Client: Which part of the target does the binder cover?

Consultant: The target is the preprotein translocase subunit SecB from Nitrosomonadales, a bacterial chaperone that helps deliver proteins for export. The binder lies along a target strand running from Gly41 to Glu53. Beside that strand sit a helix carrying Lys100, Ala103, Lys104 and Thr108, and a loop carrying Leu136, Leu137 and Pro141. It is a greasy surface with a patch of lysines at one side.

Client: These are the two chains to start from.
Target sequence: MAADKPSVAVSKRSPLKVALISTRLKKIAIDALIAPKEVGGGNLILNYTITLEPNETPGTMGMSLQISGDGEDKDDPGTIPFKIDAVISGLFSITRKPTKIEAKNLSTDMANYVLPILTDTIETTLTKCGYPNIQLLKSLPAEA
Starting binder sequence: MEKLKEEFEKKMEEKRKEFKEKLKKMSDEEKKKLSEELYEDHEVVFEENGKIIILLKFLRLYYFNFFN

Predicted complex (target, then binder):
Amino acid sequence: MAADKPSVAVSKRSPLKVALISTRLKKIAIDALIAPKEVGGGNLILNYTITLEPNETPGTMGMSLQISGDGEDKDDPGTIPFKIDAVISGLFSITRKPTKIEAKNLSTDMANYVLPILTDTIETTLTKCGYPNIQLLKSLPAEA
Amino acid sequence: MEKLKEEFEKKMEEKRKEFKEKLKKMSDEEKKKLSEELYEDHEVVFEENGKIIILLKFLRLYYFNFFN
């Protein structure tokens, strides 16, 4: 009876957990090309690129998040008032080596640890360039 | 490995350009409907020396207006 209660499957499952150790802002590039009063408004298409980068230190996992794209005038898409290219890297502790499927599923969760830092930096820099009121995603959903 | 990453990045740049061209053909109402969604464009998983490298790319459309 005691052997049945612990549920061998439960006691043999090693939970996969990650925790952020450190971050590094690697690139914050914003080109302020056209004065905001001359544009007023438009569209911004952002690319979010998540890369999991294994490293040599056991028990750790690296990753990077890149956000890049151009603003476009709503009425003249060839007009680009500003450009964004920003990168943050993160180093995480990890309780065991993930499978390929587990690593894929973890990538969004890991990105969400660093996304607020990068997003806040981008929004702050845009505001200082004269482009206020651009509010970016603070988290990526688990399902894309 | 580096060759595969370069090929992946070139393909993603091509897809980004295609997405922008599609947006030029869309009405404002169609774009607004799109901006409510996060688009997972591509993912690649490969392994080298027992290590897993994952590349995921998402696109998101935002509207902005500088005049409050």

Consultant: In the starting model, the binder's second strand, residues 51 to 65, pairs with the target strand through backbone hydrogen bonds. Its first helix covers target Ile45, and its tail, Phe66 and Phe67, reaches target Pro36, Lys37 and Gly40. All of this is computed, not measured: the structures are predictions, and each effect on binding is inferred from how a structure prediction model rates the interface.

Client: Start with three changes on the binder's second strand: Lys51Met, Leu55Phe and Leu59Phe. Could they cost the binder some of its grip on the target?

Consultant: No, the predicted grip stays about as before. Met51 still touches target Pro54, and Phe55 still touches Thr51. Phe59 keeps Asn47 and adds Ile45. The larger aromatic side chains find similar neighbors, which probably explains the small effect. The starting design remains the running best.

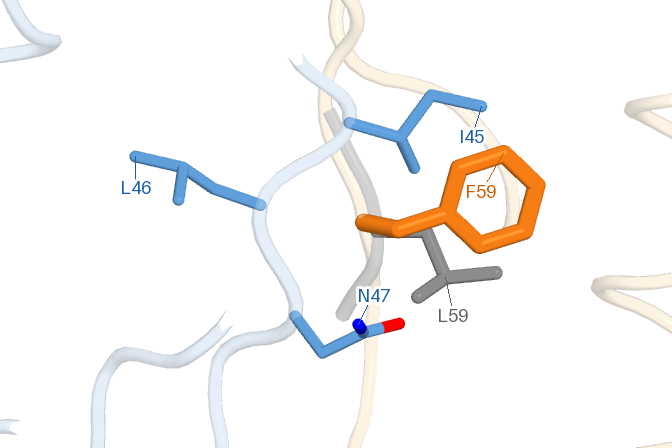
Leu59Phe in close-up, with the old side chain gray, the new one orange, and target residues Ile45, Leu46 and Asn47 blue. These views use one predicted model apiece and draw its polar contacts as dashes; some don't hold up in repeat predictions, and the text doesn't count them.

Client: Next, Glu43Arg on the first strand, with Ile52Met and Phe64Thr on the second. Classify the effect of this mutant on interface affinity: enhancing, neutral, or detrimental?

Consultant: Neutral, as modelled. Glu43 forms a salt bridge with target Lys104; Arg43 forms one with Glu143 instead. Met52 now pairs with Leu52 and touches Ala103 and Lys104. Thr64 gives up most of Phe64's broad contact with the target's Gly41 to Leu44, Phe82 and Ile134. The whole binder also shifts, so gains and losses may offset each other, and no single change can be judged. The running best stays as it was.

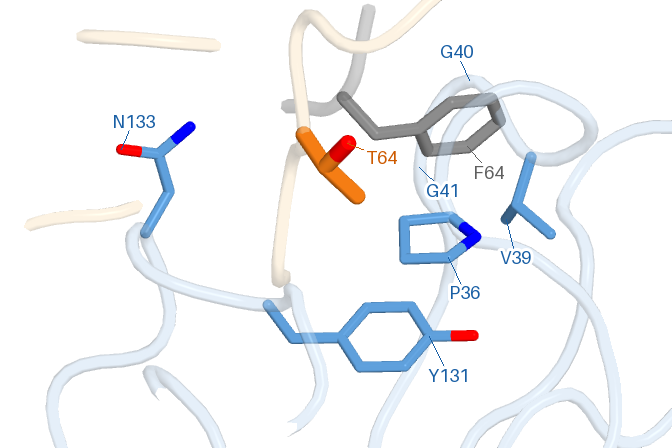
Phe64Thr in close-up, with the old binder laid onto the new pose and target residues Pro36, Val39, Gly40, Gly41, Tyr131 and Asn133 drawn.

Client: Now Ile54Val and Lys57Asn, both on the second strand. Can you tell me whether binding to the target gets worse or better with this mutant?

Consultant: Better, most likely, and by a large margin. Val54 keeps every contact of Ile54: the backbone pairing with target Leu52, and the touch on Leu52, Ala103 and Lys104. Lys57 makes only faint contact with Tyr48 and Thr49, whereas Asn57 reaches Asn47 and hydrogen-bonds to Thr49. A short polar side chain plausibly suits those polar neighbors, but the two changes come together and the credit can't be divided. The binder's Arg16 also gains contact with Ile45. Both changes carry forward in the new running best.

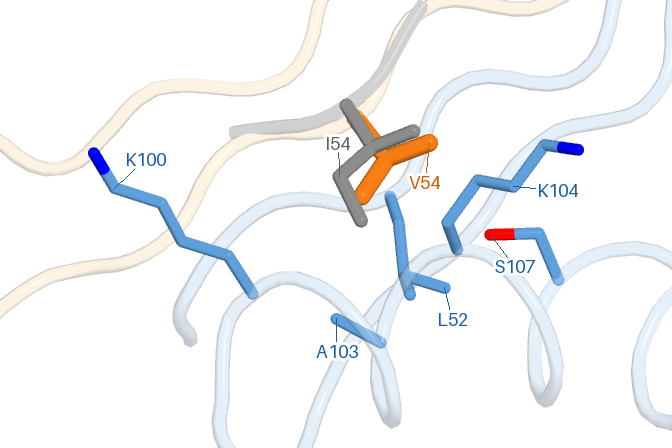
Ile54Val in close-up, with target residues Leu52, Lys100, Ala103, Lys104 and Ser107 drawn.

Client: Near the end of that strand, take Asn65Phe. Which direction does binding move?

Consultant: Nowhere; it is predicted to stay flat. Asn65 only grazes target Gly40 and Gly41, and Phe65 does little more, adding a faint touch on Pro132. Binder Phe67 loses its contact with Gly40. An aromatic ring with so little to rest against probably has little to offer. The change is not kept.

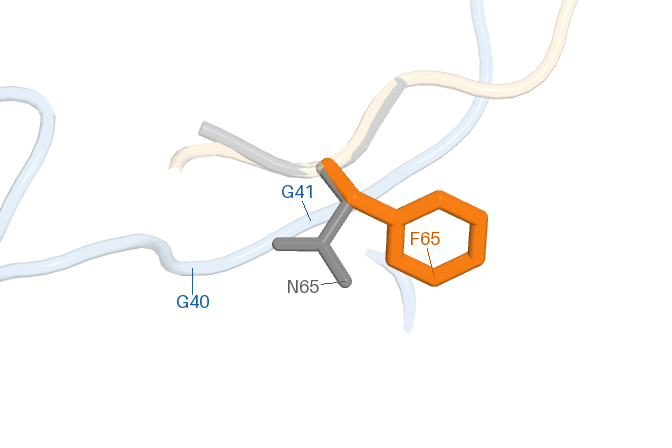
Asn65Phe in close-up, with target residues Gly40 and Gly41 drawn.

Client: Try Glu40Asn in the loop before the first strand, plus Val54Lys and Phe58Leu on the second strand. Could this mutant cost the binder some of its grip on the target?

Consultant: Yes, the modelled grip loosens severely. Glu40's salt bridge with target Lys104 disappears, and Asn40 makes no lasting contact. Lys54 keeps the backbone pairing and hydrogen-bonds to Ser107 and to the backbone of Lys104, but it gives up Leu52 and Ala103. Leu58 keeps Tyr48 and loses Ile50 and Thr108. One likely problem is a new positive charge beside the target's own lysines, though the three changes can't be separated. None is carried forward.

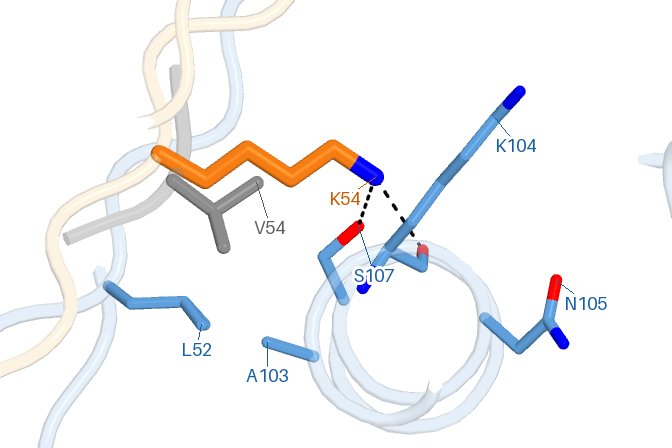
Val54Lys in close-up, with target residues Leu52, Ala103, Lys104, Asn105 and Ser107 drawn.

Client: Then Val54Ile, Leu56Phe and Asn57Lys, all on the second strand. Classify the effect on interface affinity: enhancing, neutral, or detrimental?

Consultant: Detrimental, and strongly so, by prediction. The model doesn't settle on a reliable placement for this mutant, so there are no new contacts to interpret. Two of the changes restore the starting residues, Ile54 and Lys57, which undoes an earlier gain. The third puts Phe where Leu56 touches Ile50 and Lys104. How much each contributes is unknown. The running best keeps Val54, Leu56 and Asn57.

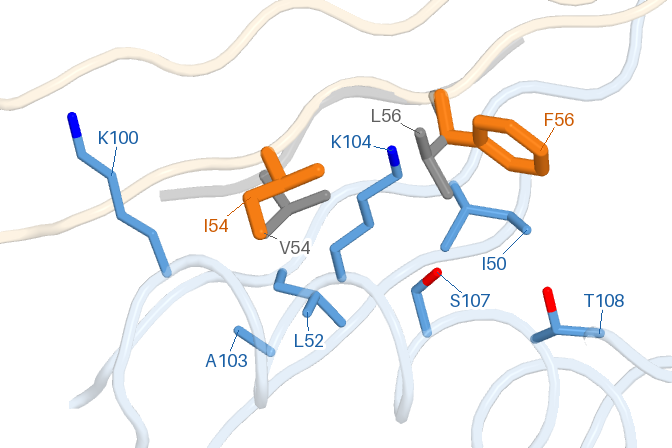
Val54Ile and Leu56Phe in close-up, with target residues Ile50, Leu52, Lys100, Ala103, Lys104, Ser107 and Thr108 drawn.

Client: Back to position 64, this time with Phe64Gln alone. Can you tell me whether binding to the target gets worse or better?

Consultant: Most likely neither. Phe64 lies against the target's Gly41 to Leu44, Phe82 and Ile134. Gln64 loses that contact but keeps the backbone pairing with Gly42, and its side chain hydrogen-bonds to the backbone of Gln135. Binder Phe66 also picks up Gly42 and Leu44. These replacements may make up for the lost greasy contact. Phe64 stays in the running best.

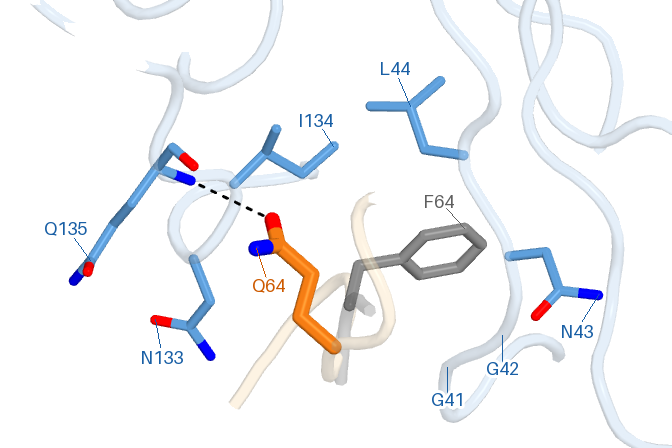
Phe64Gln in close-up, with target residues Gly41, Gly42, Asn43, Leu44, Asn133, Ile134 and Gln135 drawn.

Client: Two residues earlier comes Tyr62Phe. Which direction does binding move?

Consultant: Nowhere, as far as the model can tell. Tyr62 hydrogen-bonds to target Tyr48 and to the backbone of Leu137. Phe62 has no hydroxyl and loses both bonds, yet its ring rests against Leu46, Tyr48, Leu136 and Leu137. The ring seems to matter more here than the hydroxyl. Tyr62 remains in place.

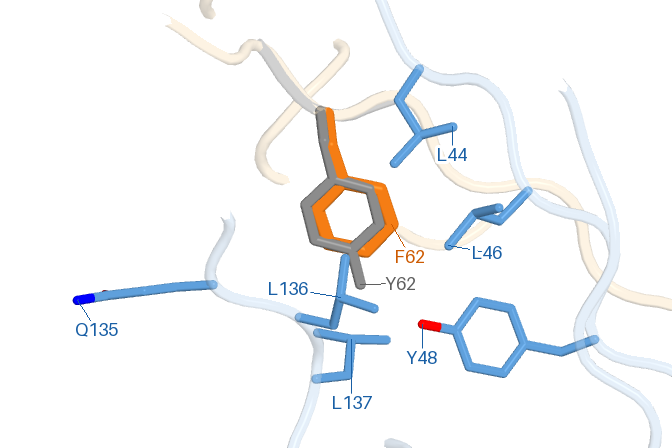
Tyr62Phe in close-up, with target residues Leu44, Leu46, Tyr48, Gln135, Leu136 and Leu137 drawn.

Client: Now Met12Leu on the first helix, with Arg60Met and Tyr63Arg on the second strand. Could they cost the binder some of its grip on the target?

Consultant: No, the grip is expected to tighten. Met60 keeps the backbone pairing with target Leu46 and touches Tyr48, Leu137 and Pro141, where Arg60 touches only Leu137. An uncharged, greasy side chain plausibly fits those neighbors better. Leu12 and Arg63 make fainter contacts than the residues they replace, but the three changes are untested apart. Glu40's salt bridge with Lys104 is also gone, so this design does well without it. All three changes join the running best.

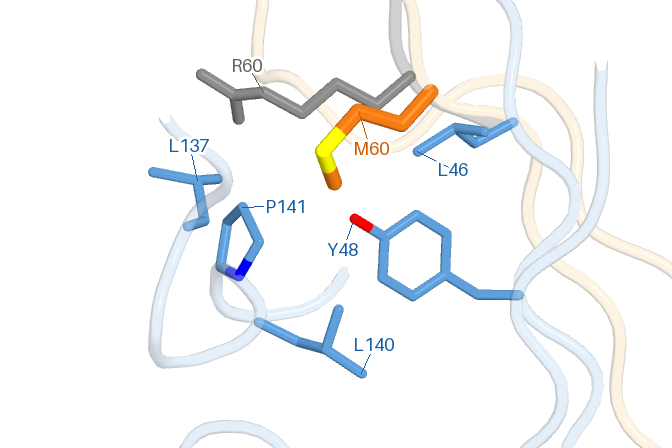
Arg60Met in close-up, with target residues Leu46, Tyr48, Leu137, Leu140 and Pro141 drawn.

Client: Near the start of the first helix, consider Phe8Tyr. Classify its effect on interface affinity: enhancing, neutral, or detrimental?

Consultant: Detrimental, according to the prediction. Phe8 rests against target Thr49, while Tyr8 makes no lasting contact. The added hydroxyl may make this spot less comfortable for the ring, though a single lost contact is thin evidence. Phe8 is retained.

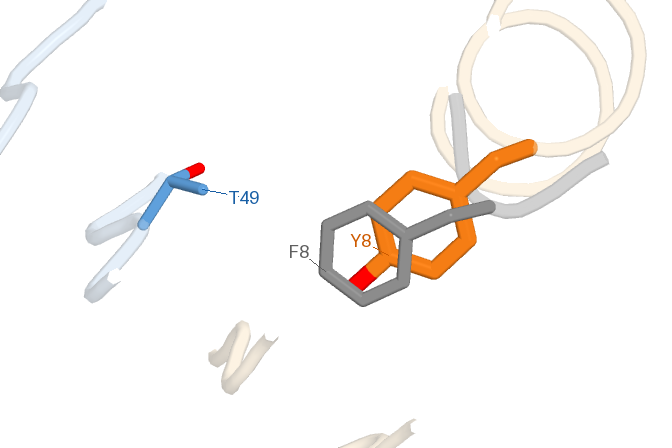
Phe8Tyr in close-up, with target residue Thr49 drawn.

Client: In the loop before the first strand, look at Glu36Lys. Can you tell me whether binding to the target gets worse or better?

Consultant: Better, most likely. The contacts don't show why: Glu36 and Lys36 both touch target Leu137. The charge reverses, but no new charged partner appears. Phe8 loses its touch on Thr49 here too, so that contact alone can't account for the Phe8Tyr result. Lys36 is carried forward.

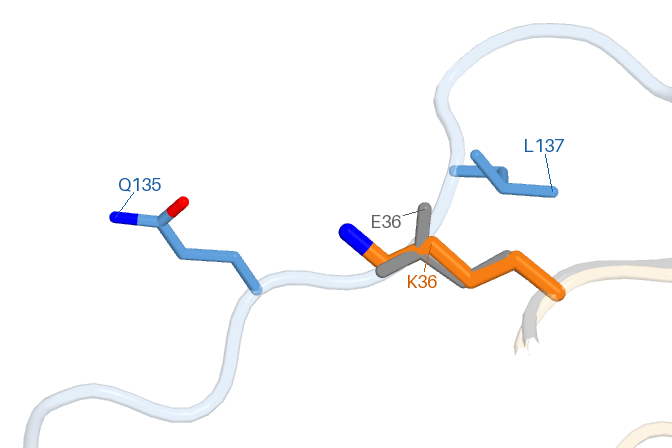
Glu36Lys in close-up, with target residues Gln135 and Leu137 drawn.

Client: In the middle of the second strand, test Phe58Arg. Which direction does binding move?

Consultant: Downward, by the model's estimate. Phe58 lies against target Tyr48 and Leu140. Arg58 keeps the backbone pairing with Tyr48 and gains side-chain hydrogen bonds to Thr108 and to the backbone of Pro141, but loses the greasy contact. Those polar bonds apparently don't repay the loss of an aromatic ring. Phe58 stays.

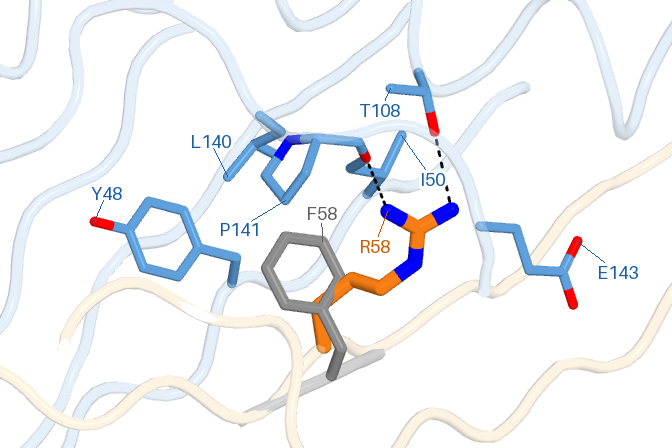
Phe58Arg in close-up, with target residues Tyr48, Ile50, Thr108, Leu140, Pro141 and Glu143 drawn.

Client: Combine Val45Ile on the first strand with Ile52Leu and Tyr62Val on the second. Could this mutant cost the binder some of its grip on the target?

Consultant: Yes, the grip is predicted to loosen. Ile45 still touches Lys100. Leu52 trades Lys97 and Lys100 for Pro98 and Ala103. Val62 keeps the backbone pairing and the touch on Leu44, but loses Leu46, Tyr48, Leu136, Leu137 and both side-chain hydrogen bonds. Val is probably too small to fill Tyr62's place, although the other changes may contribute. The running best doesn't change.

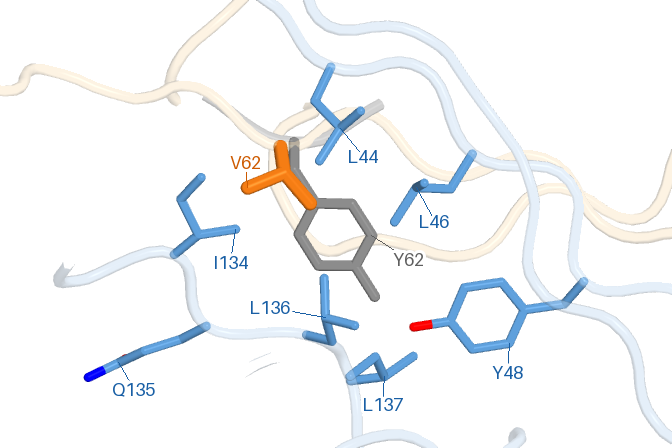
Tyr62Val in close-up, modelled alongside Val45Ile and Ile52Leu, with target residues Leu44, Leu46, Tyr48, Ile134, Gln135, Leu136 and Leu137 drawn.

Client: Pair Tyr62Val with Asn65Phe instead. Classify the effect on interface affinity: enhancing, neutral, or detrimental?

Consultant: Strongly detrimental, as computed. Val62 again keeps only Leu44 and the backbone pairing. Phe65 grazes Gly40 and Gly41, much as Asn65 does. Asn65Phe alone was neutral in an earlier running best, so the loss of the Tyr62 ring is the likelier cause, though the pair may interact. Neither change is kept.

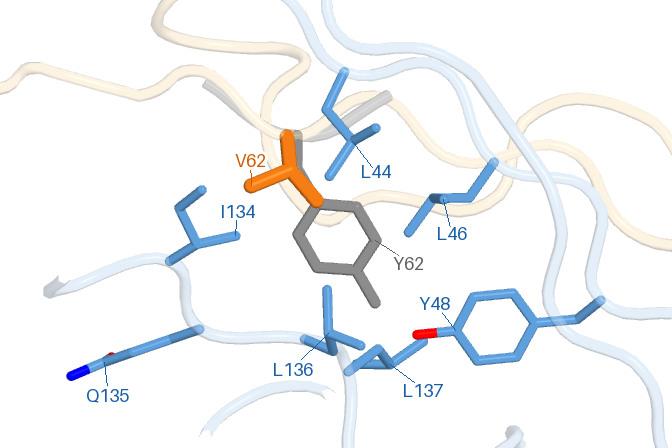
Tyr62Val in close-up, modelled alongside Asn65Phe, with target residues Leu44, Leu46, Tyr48, Ile134, Gln135, Leu136 and Leu137 drawn.

Client: Take Asp28Glu on the second helix together with Val45Ile. Can you tell me whether binding to the target gets worse or better?

Consultant: Most likely neither. Glu28 grazes target Lys74 just as Asp28 does, with the same charge. Ile45 keeps Lys100 and adds Lys104. Such conservative swaps plausibly change little. The running best keeps Asp28 and Val45.

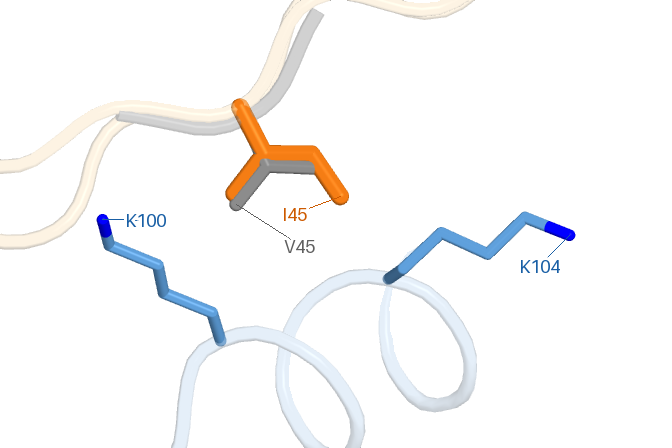
Val45Ile in close-up, modelled alongside Asp28Glu, with target residues Lys100 and Lys104 drawn.

Client: And Val45Ile alone: which direction does binding move?

Consultant: Nowhere; the prediction is level. Ile45 again touches Lys104 as well as Lys100, but the slightly larger side chain brings no visible benefit. This also makes Val45Ile an unlikely culprit in the mutant that combined it with Ile52Leu and Tyr62Val. Val45 stays.

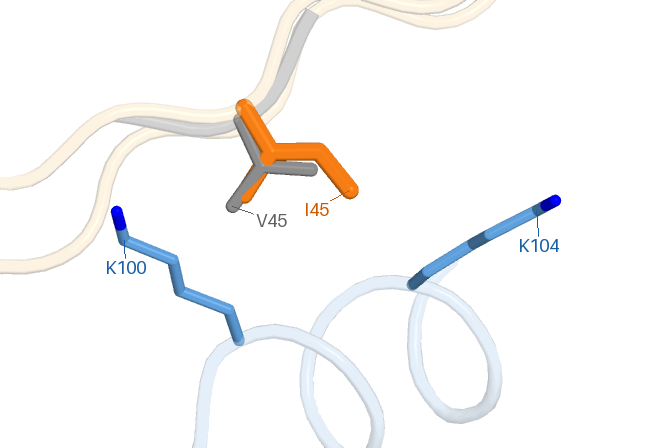
Val45Ile in close-up as a single change, with target residues Lys100 and Lys104 drawn.

Client: Return to Leu59Phe, now as a single change. Could it cost the binder some of its grip on the target?

Consultant: Yes, the grip is predicted to loosen. Phe59 still touches Asn47, but binder Arg16 loses its contacts with Ile45 and Asn47. The bulkier ring may disturb Arg16. The same change looked harmless among three in the starting design, so its effect seems to depend on the surroundings. Leu59 is kept.

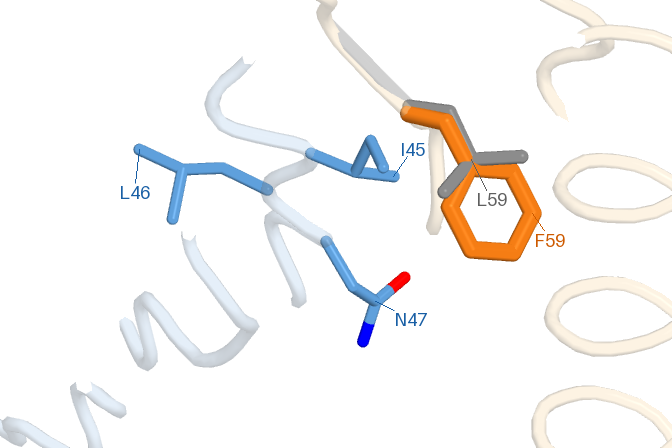
Leu59Phe in close-up as a single change, with target residues Ile45, Leu46 and Asn47 drawn.

Client: Take Asp28Glu alone. Classify its effect on interface affinity: enhancing, neutral, or detrimental?

Consultant: Neutral, by prediction. Both acids only graze Lys74, and the charge is the same, so little change is unsurprising. Asp28 stays.

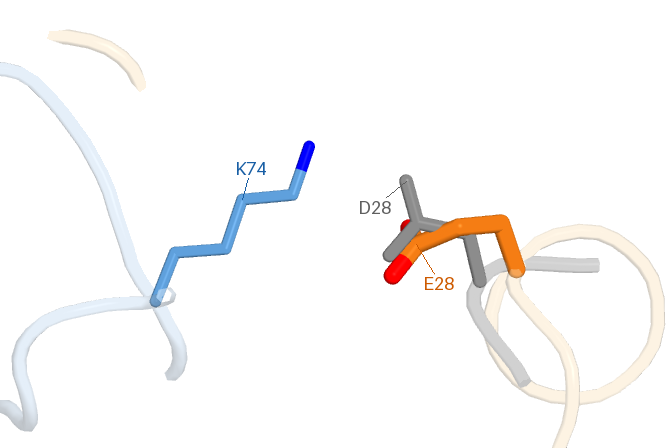
Asp28Glu in close-up, with target residue Lys74 drawn.

Client: Which design is the overall best?

Consultant: It is the one carrying Ile54Val, Lys57Asn, Met12Leu, Arg60Met, Tyr63Arg and Glu36Lys, and it is predicted to bind far better than the starting design. Whether it really binds is unknown.
Final binder sequence: MEKLKEEFEKKLEEKRKEFKEKLKKMSDEEKKKLSKELYEDHEVVFEENGKIIVLLNFLMLYRFNFFN

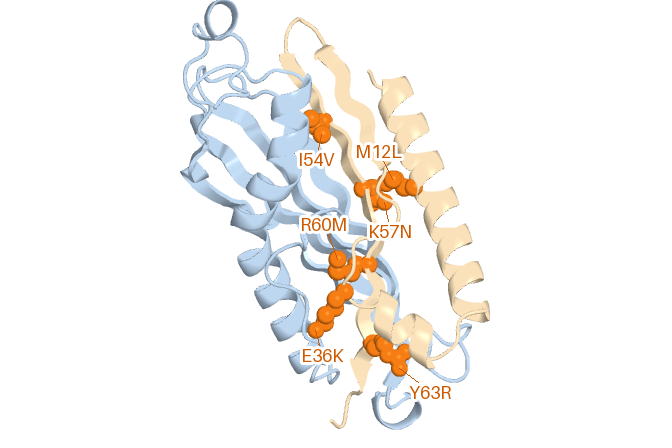
The whole final complex, with the target pale blue, the binder pale orange, and the side chains that differ from the start shown as orange spheres.

Client: What does this target want from a binder?

Consultant: The predictions favor a strand that pairs with the target's Gly42 to Leu52 and places greasy side chains against the neighboring helix and loop. Position 62 needs an aromatic ring: Tyr and Phe score alike, while Val appears only in mutants that lose. Position 58 favors Phe, since Arg alone is worse. Position 54 suits a small greasy residue such as Val, and Lys there belongs to a badly losing combination. Met60 and Asn57 look favorable, but each arrived with other changes.

Leu is the safer choice at 59, and Phe beats Tyr at 8. Lys beats Glu at 36, for reasons the contacts don't reveal. Positions 28, 45 and 65 tolerate the single swaps tried, and even Phe64, despite its many contacts, can become Gln without a predicted loss. Phe19, Leu23, Phe66 and Phe67 also cover the target, but no mutant tests them.

What to avoid is a charged side chain in place of Phe58, a small one in place of Tyr62, and probably added positive charge near target Lys100 and Lys104. A new hydrogen bond is not, by itself, a good reason to give up a well-placed greasy contact.